# Self-Study: Substitutions in a Nanobody Against an Arm DNA-Binding Domain

Target, an Arm DNA-binding domain-containing protein from *Moraxella*: MIEVKTDKQIIALKADQKEYHAKVHGKPRLSIRVRATKKGETKEWVYRYTKNGHTHKEFLGNYPTVSMAMAFDKWQELNELISKDIDPKTHYAKQAKEKERQKKINSALSVWRGQKHSRGAKKTR

Starting template, a nanobody numbered sequentially along its chain: QVQLVESGGALVQPGGSLRLSCAASGFSISDGILRWYRQAPGKEREWVAGMDGFNGSTSYEDSVKGRFTISRDDARNTVYLQMNSLKPEDTAVYYCNVDAFGDYWGQGTQVTVSS

This is the structural model for those sequences.
């Protein structure tokens, strides 16, 4: 199996007739999936884990948009979840719901603050 | 040949202690996610303790916190579970699991806590 350690090695990976995975040196469970596409190729970070005897994959985004440093941070976070027997899919779904709720709250607060500042500016000198 | 072998399971009285061992061969545990599970009769297998092999960070199921300690010996390529203040509800077959470049399971070791 192909193994990569540096950005130069990742950049050198080329699409093949079939998709393939390259292991990431020193980062167990982390790989790059290389696939041919209509417009070229994609190189996607993949974290593999096992739960209840079944293999699962968590896709972490495309290289180079997700850099090696970003992928390694995500890898460490996933290691912590897996060590606690926490399902990453459930965990990230809960986080996404909470972020959406917070965006709605923050947007409402921004509108309220804008209205308050407008009215306050006219009230006294 | 990749293998995990648990040992150390025994019959003990409530309040007793045991240390379980899980010896790995054919791969390095320092690359893995190290976990202990247990399965009581008629129940589903449940997670007990985990350790991130990369940075040594540990975590525990609530009912065993303060009583159980997961550890490792990199030189012996062995994972341990120290179990103190054992209770009848700790009675189970205990399984060692390592997720590294593959998912590896031991055959299990029986722990029985009974007066």
């Amino acid at each position: 199996m192909i193994e990569v350690k540096t950005d130069k090695q990742i950049i050198a990976l080329k699409a093949d007739q079939k998709e393939y995975h390259a292991k990431v040196h020193g980062k167990p469970r982390l790989s790059i999936r290389v696939r041919a596409t209509k417009k070229g190729e994609t190189k996607e970070w993949v974290y593999r884990y096992t739960k209840n005897g079944h293999t699962h994959k968590e896709f972490l985004g495309n290289y180079p948009t997700v850099s090696m440093a970003m992928a390694f941070d995500k890898w460490q976070e996933l290691n912590e979840l897996i060590s606690k027997d926490i399902d990453p899919k459930t965990h990230y779904a809960k986080q996404a719901k909470e972020k959406e709720r917070q965006k709605k709250i923050n947007s409402a607060l921004s509108v309220w603050r804008g209205q308050k500042h407008s009215r306050g500016a006219k009230k006294t000198r | 040949q990749v293998q995990l072998v648990e040992s150390g399971g025994a019959l003990v009285q409530p309040g007793g202690s045991l240390r379980l061992s899980c010896a790995a061969s054919g791969f390095s545990i320092s690359d893995g996610i190290l976990r202990w599970y247990r399965q009581a009769p008629g129940k589903e297998r449940e997670w007990v303790a985990g350790m991130d092999g990369f940075n040594g960070s540990t975590s525990y199921e609530d009912s065993v916190k303060g009583r159980f300690t997961i550890s490792r010996d990199d030189a012996r390529n062995t994972v341990y579970l120290q179990m103190n203040s054992l209770k009848p509800e700790d009675t189970a077959v205990y399984y060692c699991n390592v997720d590294a470049f593959g998912d590896y399971w031991g055959q299990g070791t029986q722990v029985t806590v009974s007066s």

Every structure and binding effect described here is a computer prediction, and nothing was measured.

## Trial 1: F54Y

Estimate whether F54Y improves, impairs, or maintains binding. The binder's Phe54, in CDR2, packs on the target's Trp75.

Result: Likely maintains. Tyr54 still packs on Trp75. Both side chains are aromatic, which probably explains why the exchange costs so little. The template keeps Phe54.

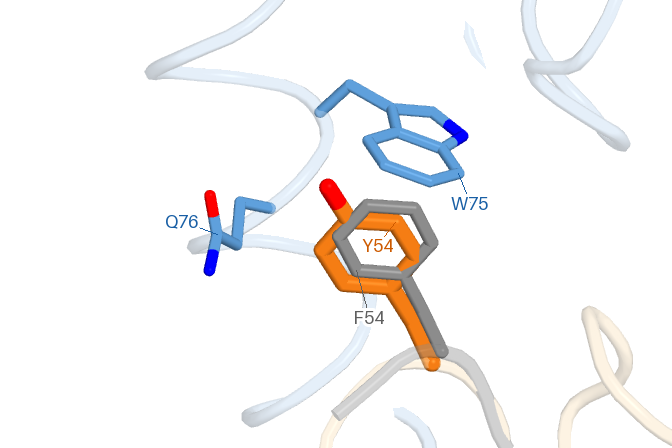
Close-up of F54Y, with the old side chain in gray, the new one in orange, and target residues Trp75 and Gln76 in blue. Throughout, dashed lines are the polar contacts of just the one model drawn; the text goes by what most predictions agree on, which may be fewer bonds.

## Trial 2: R35H

Could you give your best estimate of whether R35H strengthens, weakens or preserves binding to the target? Arg35, in CDR1, uses its side chain to hydrogen-bond the backbone of the target's Ile82, and it packs on Ser83.

Result: Weakens it, by this estimate, and by a large margin. The model finds no dependable placement for the variant, so its contacts can't be read. Histidine is shorter than arginine and probably can't replace its reach. The template is unchanged.

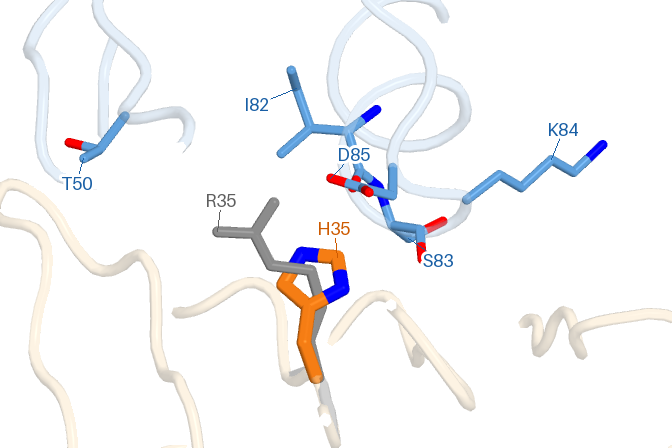
Close-up of R35H, the variant laid onto the earlier design's pose, with target residues Thr50, Ile82, Ser83, Lys84 and Asp85.

## Trial 3: I33P, D52S, F101L

Suppose someone swapped in I33P, D52S and F101L together. Would that be an upgrade for binding? Ile33, in CDR1, packs on the target's Arg29, Asn79, Ile82 and Ser83. Asp52, in CDR2, makes only slight contact with Asn79, Glu80 and Ser83. Phe101, in CDR3, packs on Pro28.

Result: No, a downgrade, and a large one in the predictions. The predicted complex is too uncertain to show what the new residues touch. Proline's rigid ring may disturb CDR1, but the trial can't separate the three substitutions. None is carried forward.

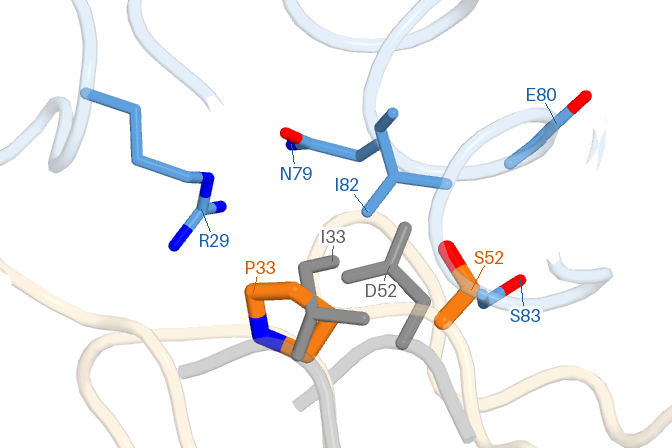
Close-up of I33P and D52S, the variant laid onto the earlier design's pose, with target residues Arg29, Asn79, Glu80, Ile82 and Ser83.

## Trial 4: G50S

What would you expect G50S to do to the strength of binding, if anything? Gly50, in CDR2, sits beside the target's Ser83 with only marginal contact.

Result: Probably weaken it, with a large predicted loss. No trustworthy arrangement emerges for Ser50. Glycine has no side chain, so even a small addition may crowd this spot. The template keeps Gly50.

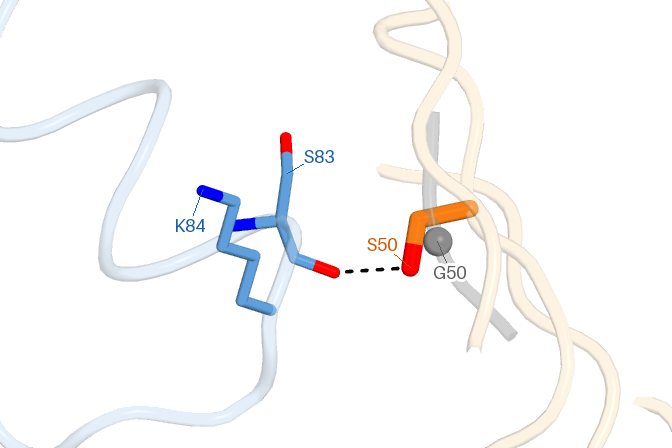
Close-up of G50S, with target residues Ser83 and Lys84.

## Trial 5: I33T

Where does the I33T variant stand relative to the template in terms of binding the target? This substitution acts alone on Ile33, which packs on the target's Arg29, Asn79, Ile82 and Ser83.

Result: Far behind the template, in the model's ranking. The binding pose is again unreliable, so Thr33's contacts stay unknown. Threonine is smaller and more polar than isoleucine, and probably fills this contact less well. Ile33 stays.

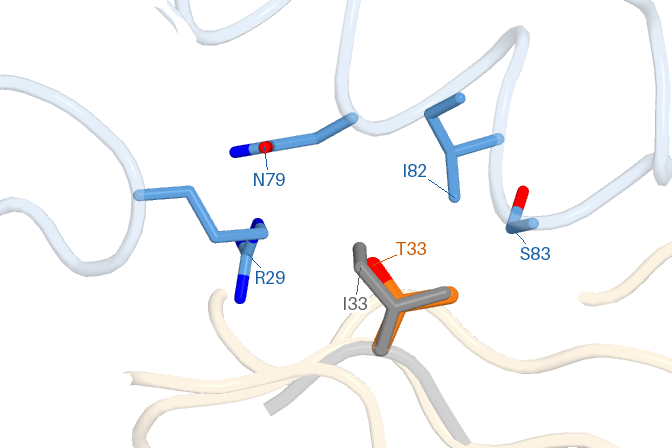
Close-up of I33T, the variant laid onto the earlier design's pose, with target residues Arg29, Asn79, Ile82 and Ser83.

## Trial 6: A100L

Estimate whether A100L improves, impairs, or maintains binding. Ala100, in CDR3, contributes a hydrogen bond from its backbone to the target's Arg48.

Result: Likely impairs, by a plain margin. Leu100 keeps the backbone hydrogen bond, but neighboring Phe101 no longer packs on the target's Pro28. The bulkier side chain may be disturbing the loop. The template keeps Ala100.

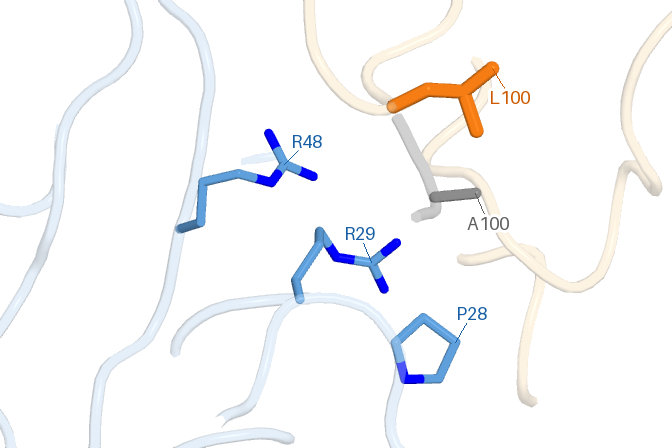
Close-up of A100L, with target residues Pro28, Arg29 and Arg48.

## Trial 7: R35A, S59K, G102N

Could you estimate whether R35A, S59K and G102N together strengthen, weaken or preserve binding? Arg35 hydrogen-bonds the backbone of the target's Ile82 and packs on Ser83. Ser59, in CDR2, packs on Lys84. Gly102, in CDR3, comes only marginally close to Arg48.

Result: They weaken it, by this estimate, and plainly so. The binder shifts on the target. Ala35 and Asn102 have no steady contacts, while Lys59 packs on Asn52 and Gly53. Phe54 gains Pro28, but Asp31 loses Pro28, Ile33 loses Arg29, and Tyr37 loses its hydrogen bond to Asp85. Lysine may be repelled by the target's Lys84, though the shares of the three substitutions can't be separated. The template stands.

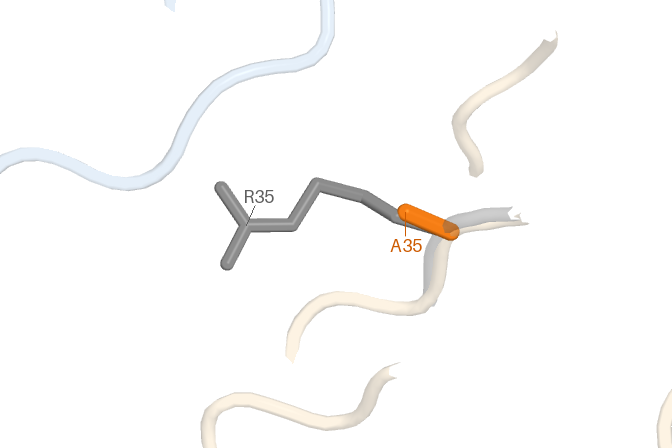
Close-up of R35A, the old binder laid onto the new pose, with no target residue close enough to be drawn.

## Trial 8: G32S, R35Y, G50L

Suppose someone swapped in G32S, R35Y and G50L. Would that be an upgrade for binding? Gly32, in CDR1, lies near the target's Arg29 with little contact. Arg35 bonds to the backbone of Ile82 and packs on Ser83, and Gly50 sits close to Ser83.

Result: No, a downgrade, with a large predicted loss. The model can't place this variant convincingly. Tyrosine lacks arginine's positive charge and leucine adds bulk at Gly50, so either could contribute. All three original residues remain.

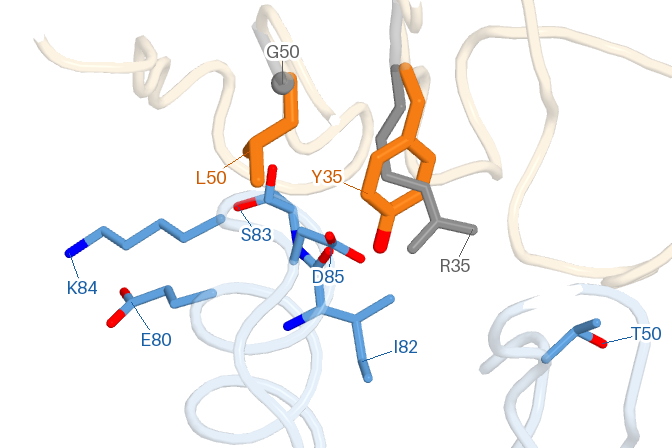
Close-up of R35Y and G50L, the variant laid onto the earlier design's pose, with target residues Thr50, Glu80, Ile82, Ser83, Lys84 and Asp85.

## Trial 9: R35A

What would you expect R35A, now on its own, to do to the strength of binding? The residue at stake is still Arg35, with its side-chain hydrogen bond to the backbone of the target's Ile82 and its packing on Ser83.

Result: Probably weaken it, and by a lot. No contacts can be assigned with confidence. Alanine's short side chain can't make arginine's hydrogen bond, which is the likely problem. Arg35 is retained.

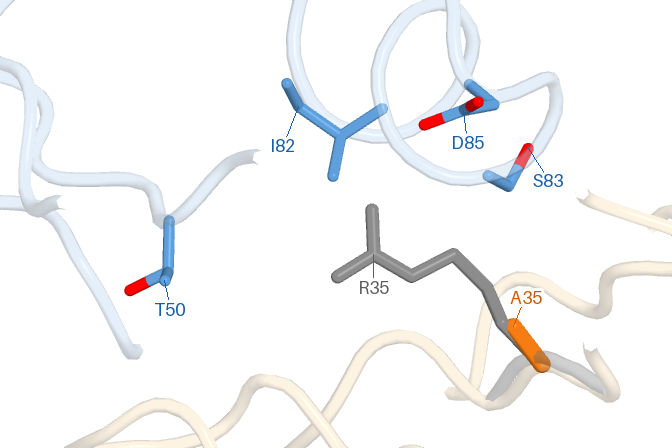
Close-up of R35A, the variant laid onto the earlier design's pose, with target residues Thr50, Ile82, Ser83 and Asp85.

## Trial 10: D99I

Where does the D99I variant stand relative to the template in binding the target? Asp99, in CDR3, forms a salt bridge with the target's Arg48 and packs on Arg29. Its backbone hydrogen-bonds Arg29, and its side chain hydrogen-bonds the backbone of Thr50.

Result: Ahead of the template, by a plain predicted margin. Ile99 only grazes Arg29, Thr50 and Ile82. Elsewhere, Asp52 now packs on Asn79 and Asp103 hydrogen-bonds the backbone of Asn52, while Ala100 loses its bond to Arg48 and Phe101 its packing on Pro28. Burying a charge can be costly, so a greasy residue may suit this spot better, but the contacts alone don't settle it. D99I joins the template.

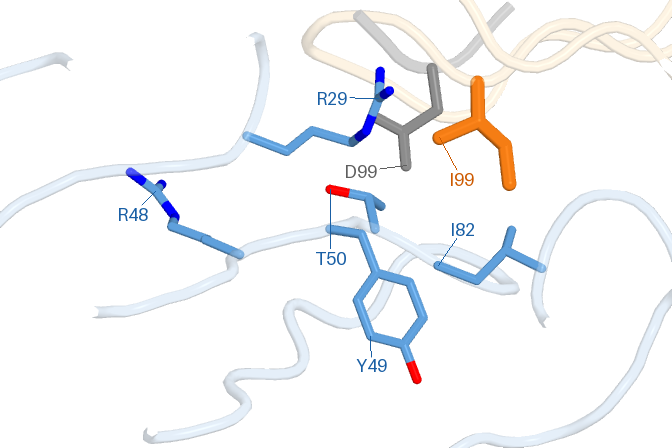
Close-up of D99I, with target residues Arg29, Arg48, Tyr49, Thr50 and Ile82.

## Trial 11: G50N

Estimate whether G50N improves, impairs, or maintains binding. Gly50 still makes only slight contact with the target's Ser83.

Result: Likely impairs, with a large predicted drop. The pose is not reliable enough to describe Asn50's surroundings. Added bulk is again the likely difficulty. The template keeps Gly50 alongside Ile99.

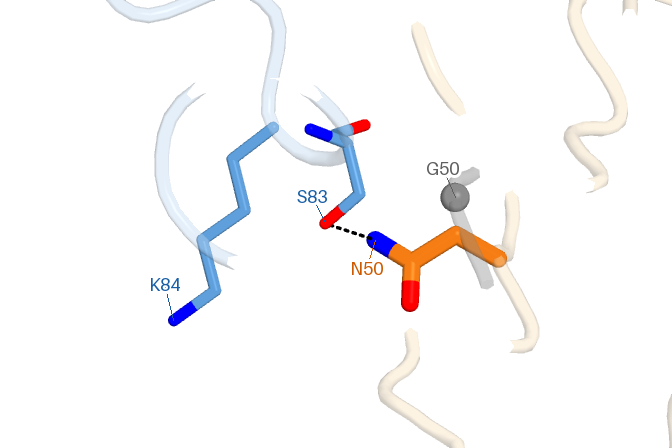
Close-up of G50N, with target residues Ser83 and Lys84.

## Trial 12: S59Y

Could you estimate whether S59Y strengthens, weakens or preserves binding? Ser59 packs on the target's Lys84.

Result: Strengthens it, by this estimate, with a plain gain. Tyr59 packs on Glu80 and Ser83 as well as Lys84. Its larger aromatic side chain probably covers more of the target. S59Y is carried forward.

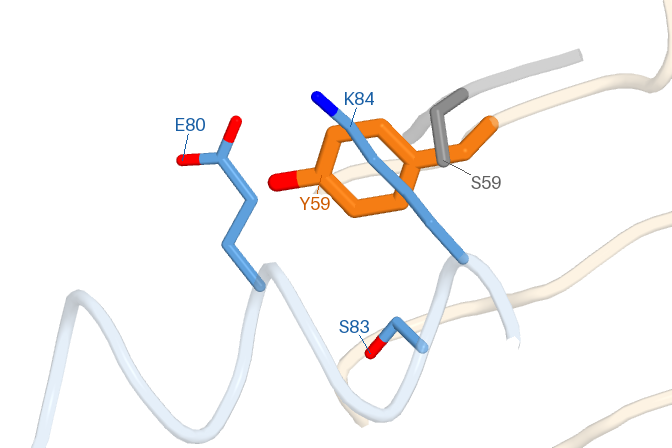
Close-up of S59Y, with target residues Glu80, Ser83 and Lys84.

## Trial 13: S28T, F54Y, A100I

Suppose someone swapped in S28T, F54Y and A100I. Would that be an upgrade for binding? Ser28, in CDR1, and Ala100 have no steady target contact in the current template. Phe54 packs on the target's Trp75.

Result: Yes, an upgrade, and a plain one in the predictions. Thr28 still touches nothing steadily, and Tyr54 still packs on Trp75. The backbones of Ile100 and Ile99 both hydrogen-bond Arg29, Arg35 packs on Ile82, and Phe101 packs on Arg48, while Asp103 loses Thr50. Ile100's greasy bulk may help settle CDR3, but the gain belongs to the set. All three substitutions enter the template.

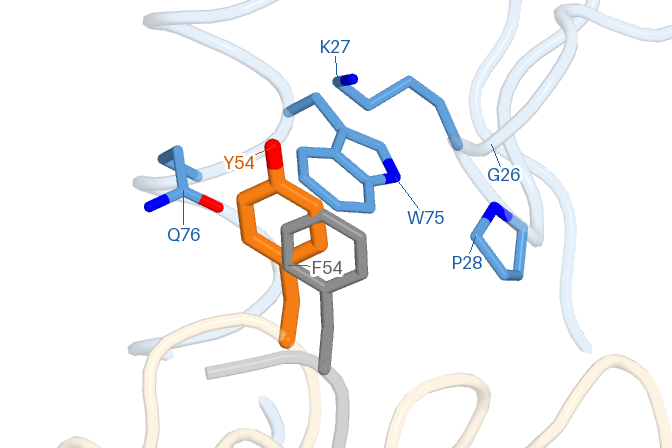
Close-up of F54Y, with target residues Gly26, Lys27, Pro28, Trp75 and Gln76.

## Trial 14: N55R, I99W, I100L

What would you expect N55R, I99W and I100L to do to the strength of binding? Asn55, in CDR2, makes slight contact with the target's Gln76. Ile99 packs on Tyr49, and the backbones of Ile99 and Ile100 hydrogen-bond Arg29.

Result: Probably weaken it, by a large margin. Arg55 packs on Gln76, Trp99 packs on Tyr49 and Ile82, and Leu100 keeps its backbone bond. Phe101 moves from Arg48 and Tyr49 to Arg29, and its backbone hydrogen-bonds Thr50. Asp52 loses Asn79. These mixed changes don't explain so large a drop, nor show which substitution is responsible. The template is unchanged.

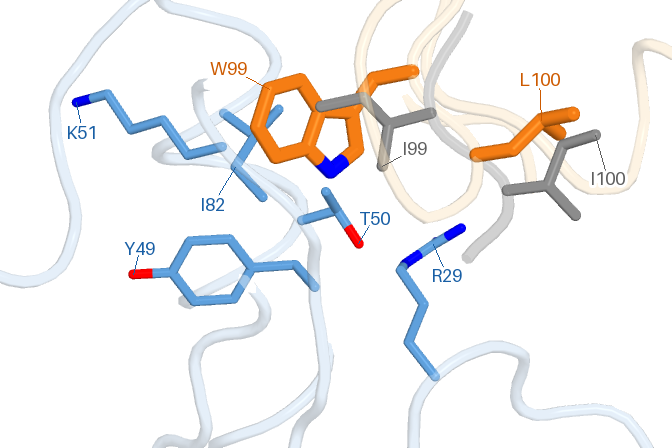
Close-up of I99W and I100L, with target residues Arg29, Tyr49, Thr50, Lys51 and Ile82.

## Trial 15: G32E

Where does the G32E variant stand relative to the template? Gly32 has only slight contact with the target's Arg29.

Result: Behind the template, by a plain predicted margin. Glu32 forms a salt bridge with Arg29, and Asp103 packs on Thr50. However, Asp31 loses its packing on Pro28 and its backbone bond to Arg29, and Arg35 loses its packing on Ile82. The new charge pair probably doesn't repay those losses. Gly32 stays.

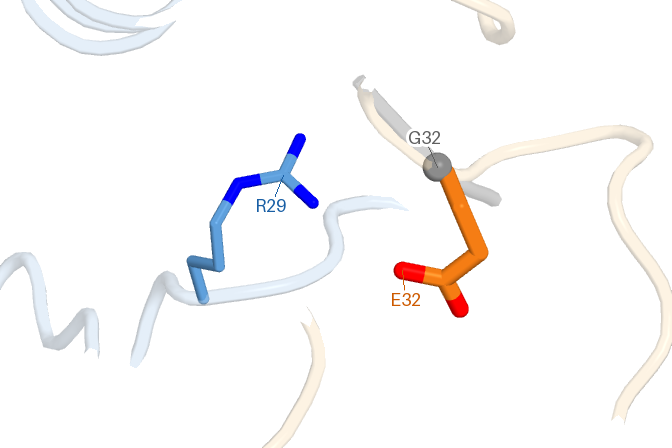
Close-up of G32E, with target residue Arg29.

## Trial 16: R35Q, G50A, D52S

Estimate whether R35Q, G50A and D52S together improve, impair, or maintain binding. Arg35 now forms a salt bridge with the target's Asp85, hydrogen-bonds the backbone of Ile82, and packs on Ile82 and Ser83. Gly50 sits near Ser83, and Asp52 packs on Asn79.

Result: Likely impair, with a large predicted loss. The complex can't be modeled confidently. Glutamine is uncharged and can't preserve the salt bridge, a likely contributor, though the three effects remain tangled. None is adopted.

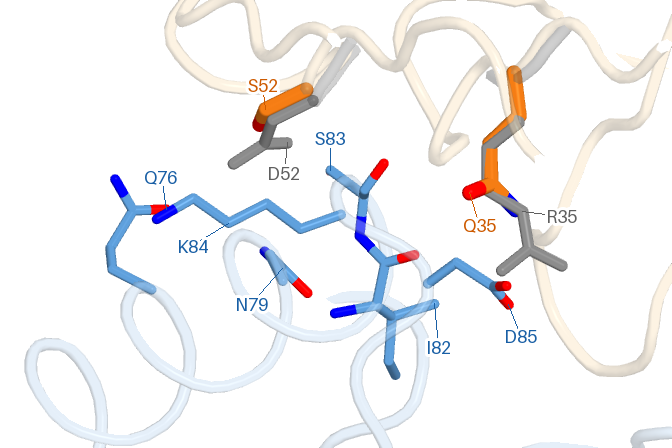
Close-up of R35Q and D52S, the variant laid onto the earlier design's pose, with target residues Gln76, Asn79, Ile82, Ser83, Lys84 and Asp85.

## Trial 17: Y54W

Could you estimate whether Y54W strengthens, weakens or preserves binding? Tyr54 packs on the target's Trp75.

Result: Preserves it, by this estimate. Trp54 packs on Phe72 and Gln76 as well as Trp75, yet the broader contact brings no clear predicted gain. Shared aromatic character probably keeps the two close. The template keeps Tyr54.

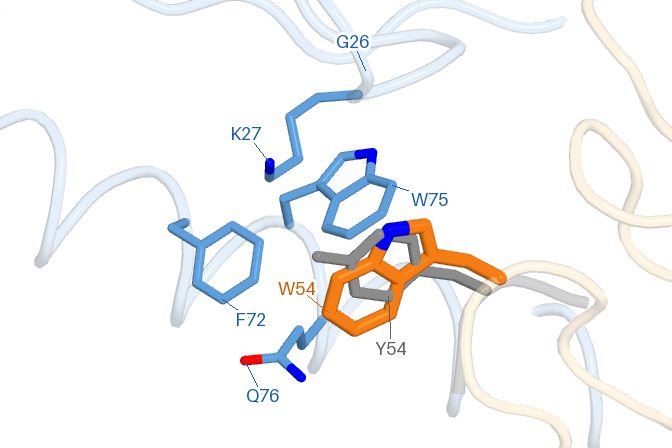
Close-up of Y54W, with target residues Gly26, Lys27, Phe72, Trp75 and Gln76.

## Trial 18: I100V

Suppose someone swapped in I100V. Would that be an upgrade for binding? Ile100 hydrogen-bonds the target's Arg29 through its backbone.

Result: No, more of a wash, in the model's view. Val100 keeps that backbone bond. The two side chains are similarly greasy, which probably accounts for the small difference. Ile100 stays.

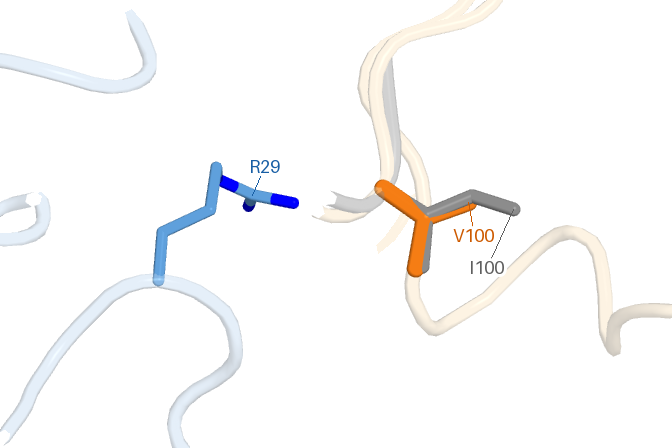
Close-up of I100V, with target residue Arg29.

## The Final Design

The best design carries S28T, F54Y, S59Y, D99I and A100I, and is predicted to bind far better than the start: QVQLVESGGALVQPGGSLRLSCAASGFTISDGILRWYRQAPGKEREWVAGMDGYNGSTYYEDSVKGRFTISRDDARNTVYLQMNSLKPEDTAVYYCNVIIFGDYWGQGTQVTVSS

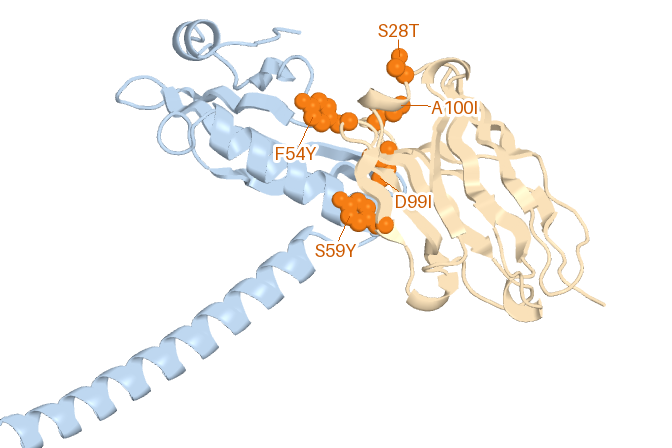
The whole final complex, with the target in pale blue, the binder in pale orange, and side chains that differ from the start as orange spheres.

## What This Target Wants from a Binder

The predictions favor a long, positively charged arginine at position 35, where it reaches the target's Ile82, Ser83 and Asp85. Alanine and histidine each fail there alone, and tyrosine and glutamine fail in combinations.

Position 33 favors greasy isoleucine against Arg29, Asn79, Ile82 and Ser83; threonine alone is much worse. Position 50 favors glycine. Serine and asparagine each cost a lot alone, and the sets containing leucine or alanine also do badly.

At position 59, tyrosine is favored over serine for its broader contact with Glu80, Ser83 and Lys84. Position 54 wants an aromatic side chain against Trp75, with phenylalanine, tyrosine and tryptophan predicted to be close to one another.

In CDR3, isoleucine beats aspartate at position 99, despite the lost salt bridge. Position 100 accepts isoleucine or valine about equally. Leucine there is worse than alanine in the starting template, and its effect beside Ile99 was never isolated.

The predictions advise against bulk at position 50, against shortening Arg35, and against glutamate at position 32, where a new salt bridge comes with the loss of neighboring contacts. More contacts don't guarantee stronger predicted binding. The effects of S28T, D52S, N55R, F101L and G102N remain unresolved, because each was tried only alongside other substitutions.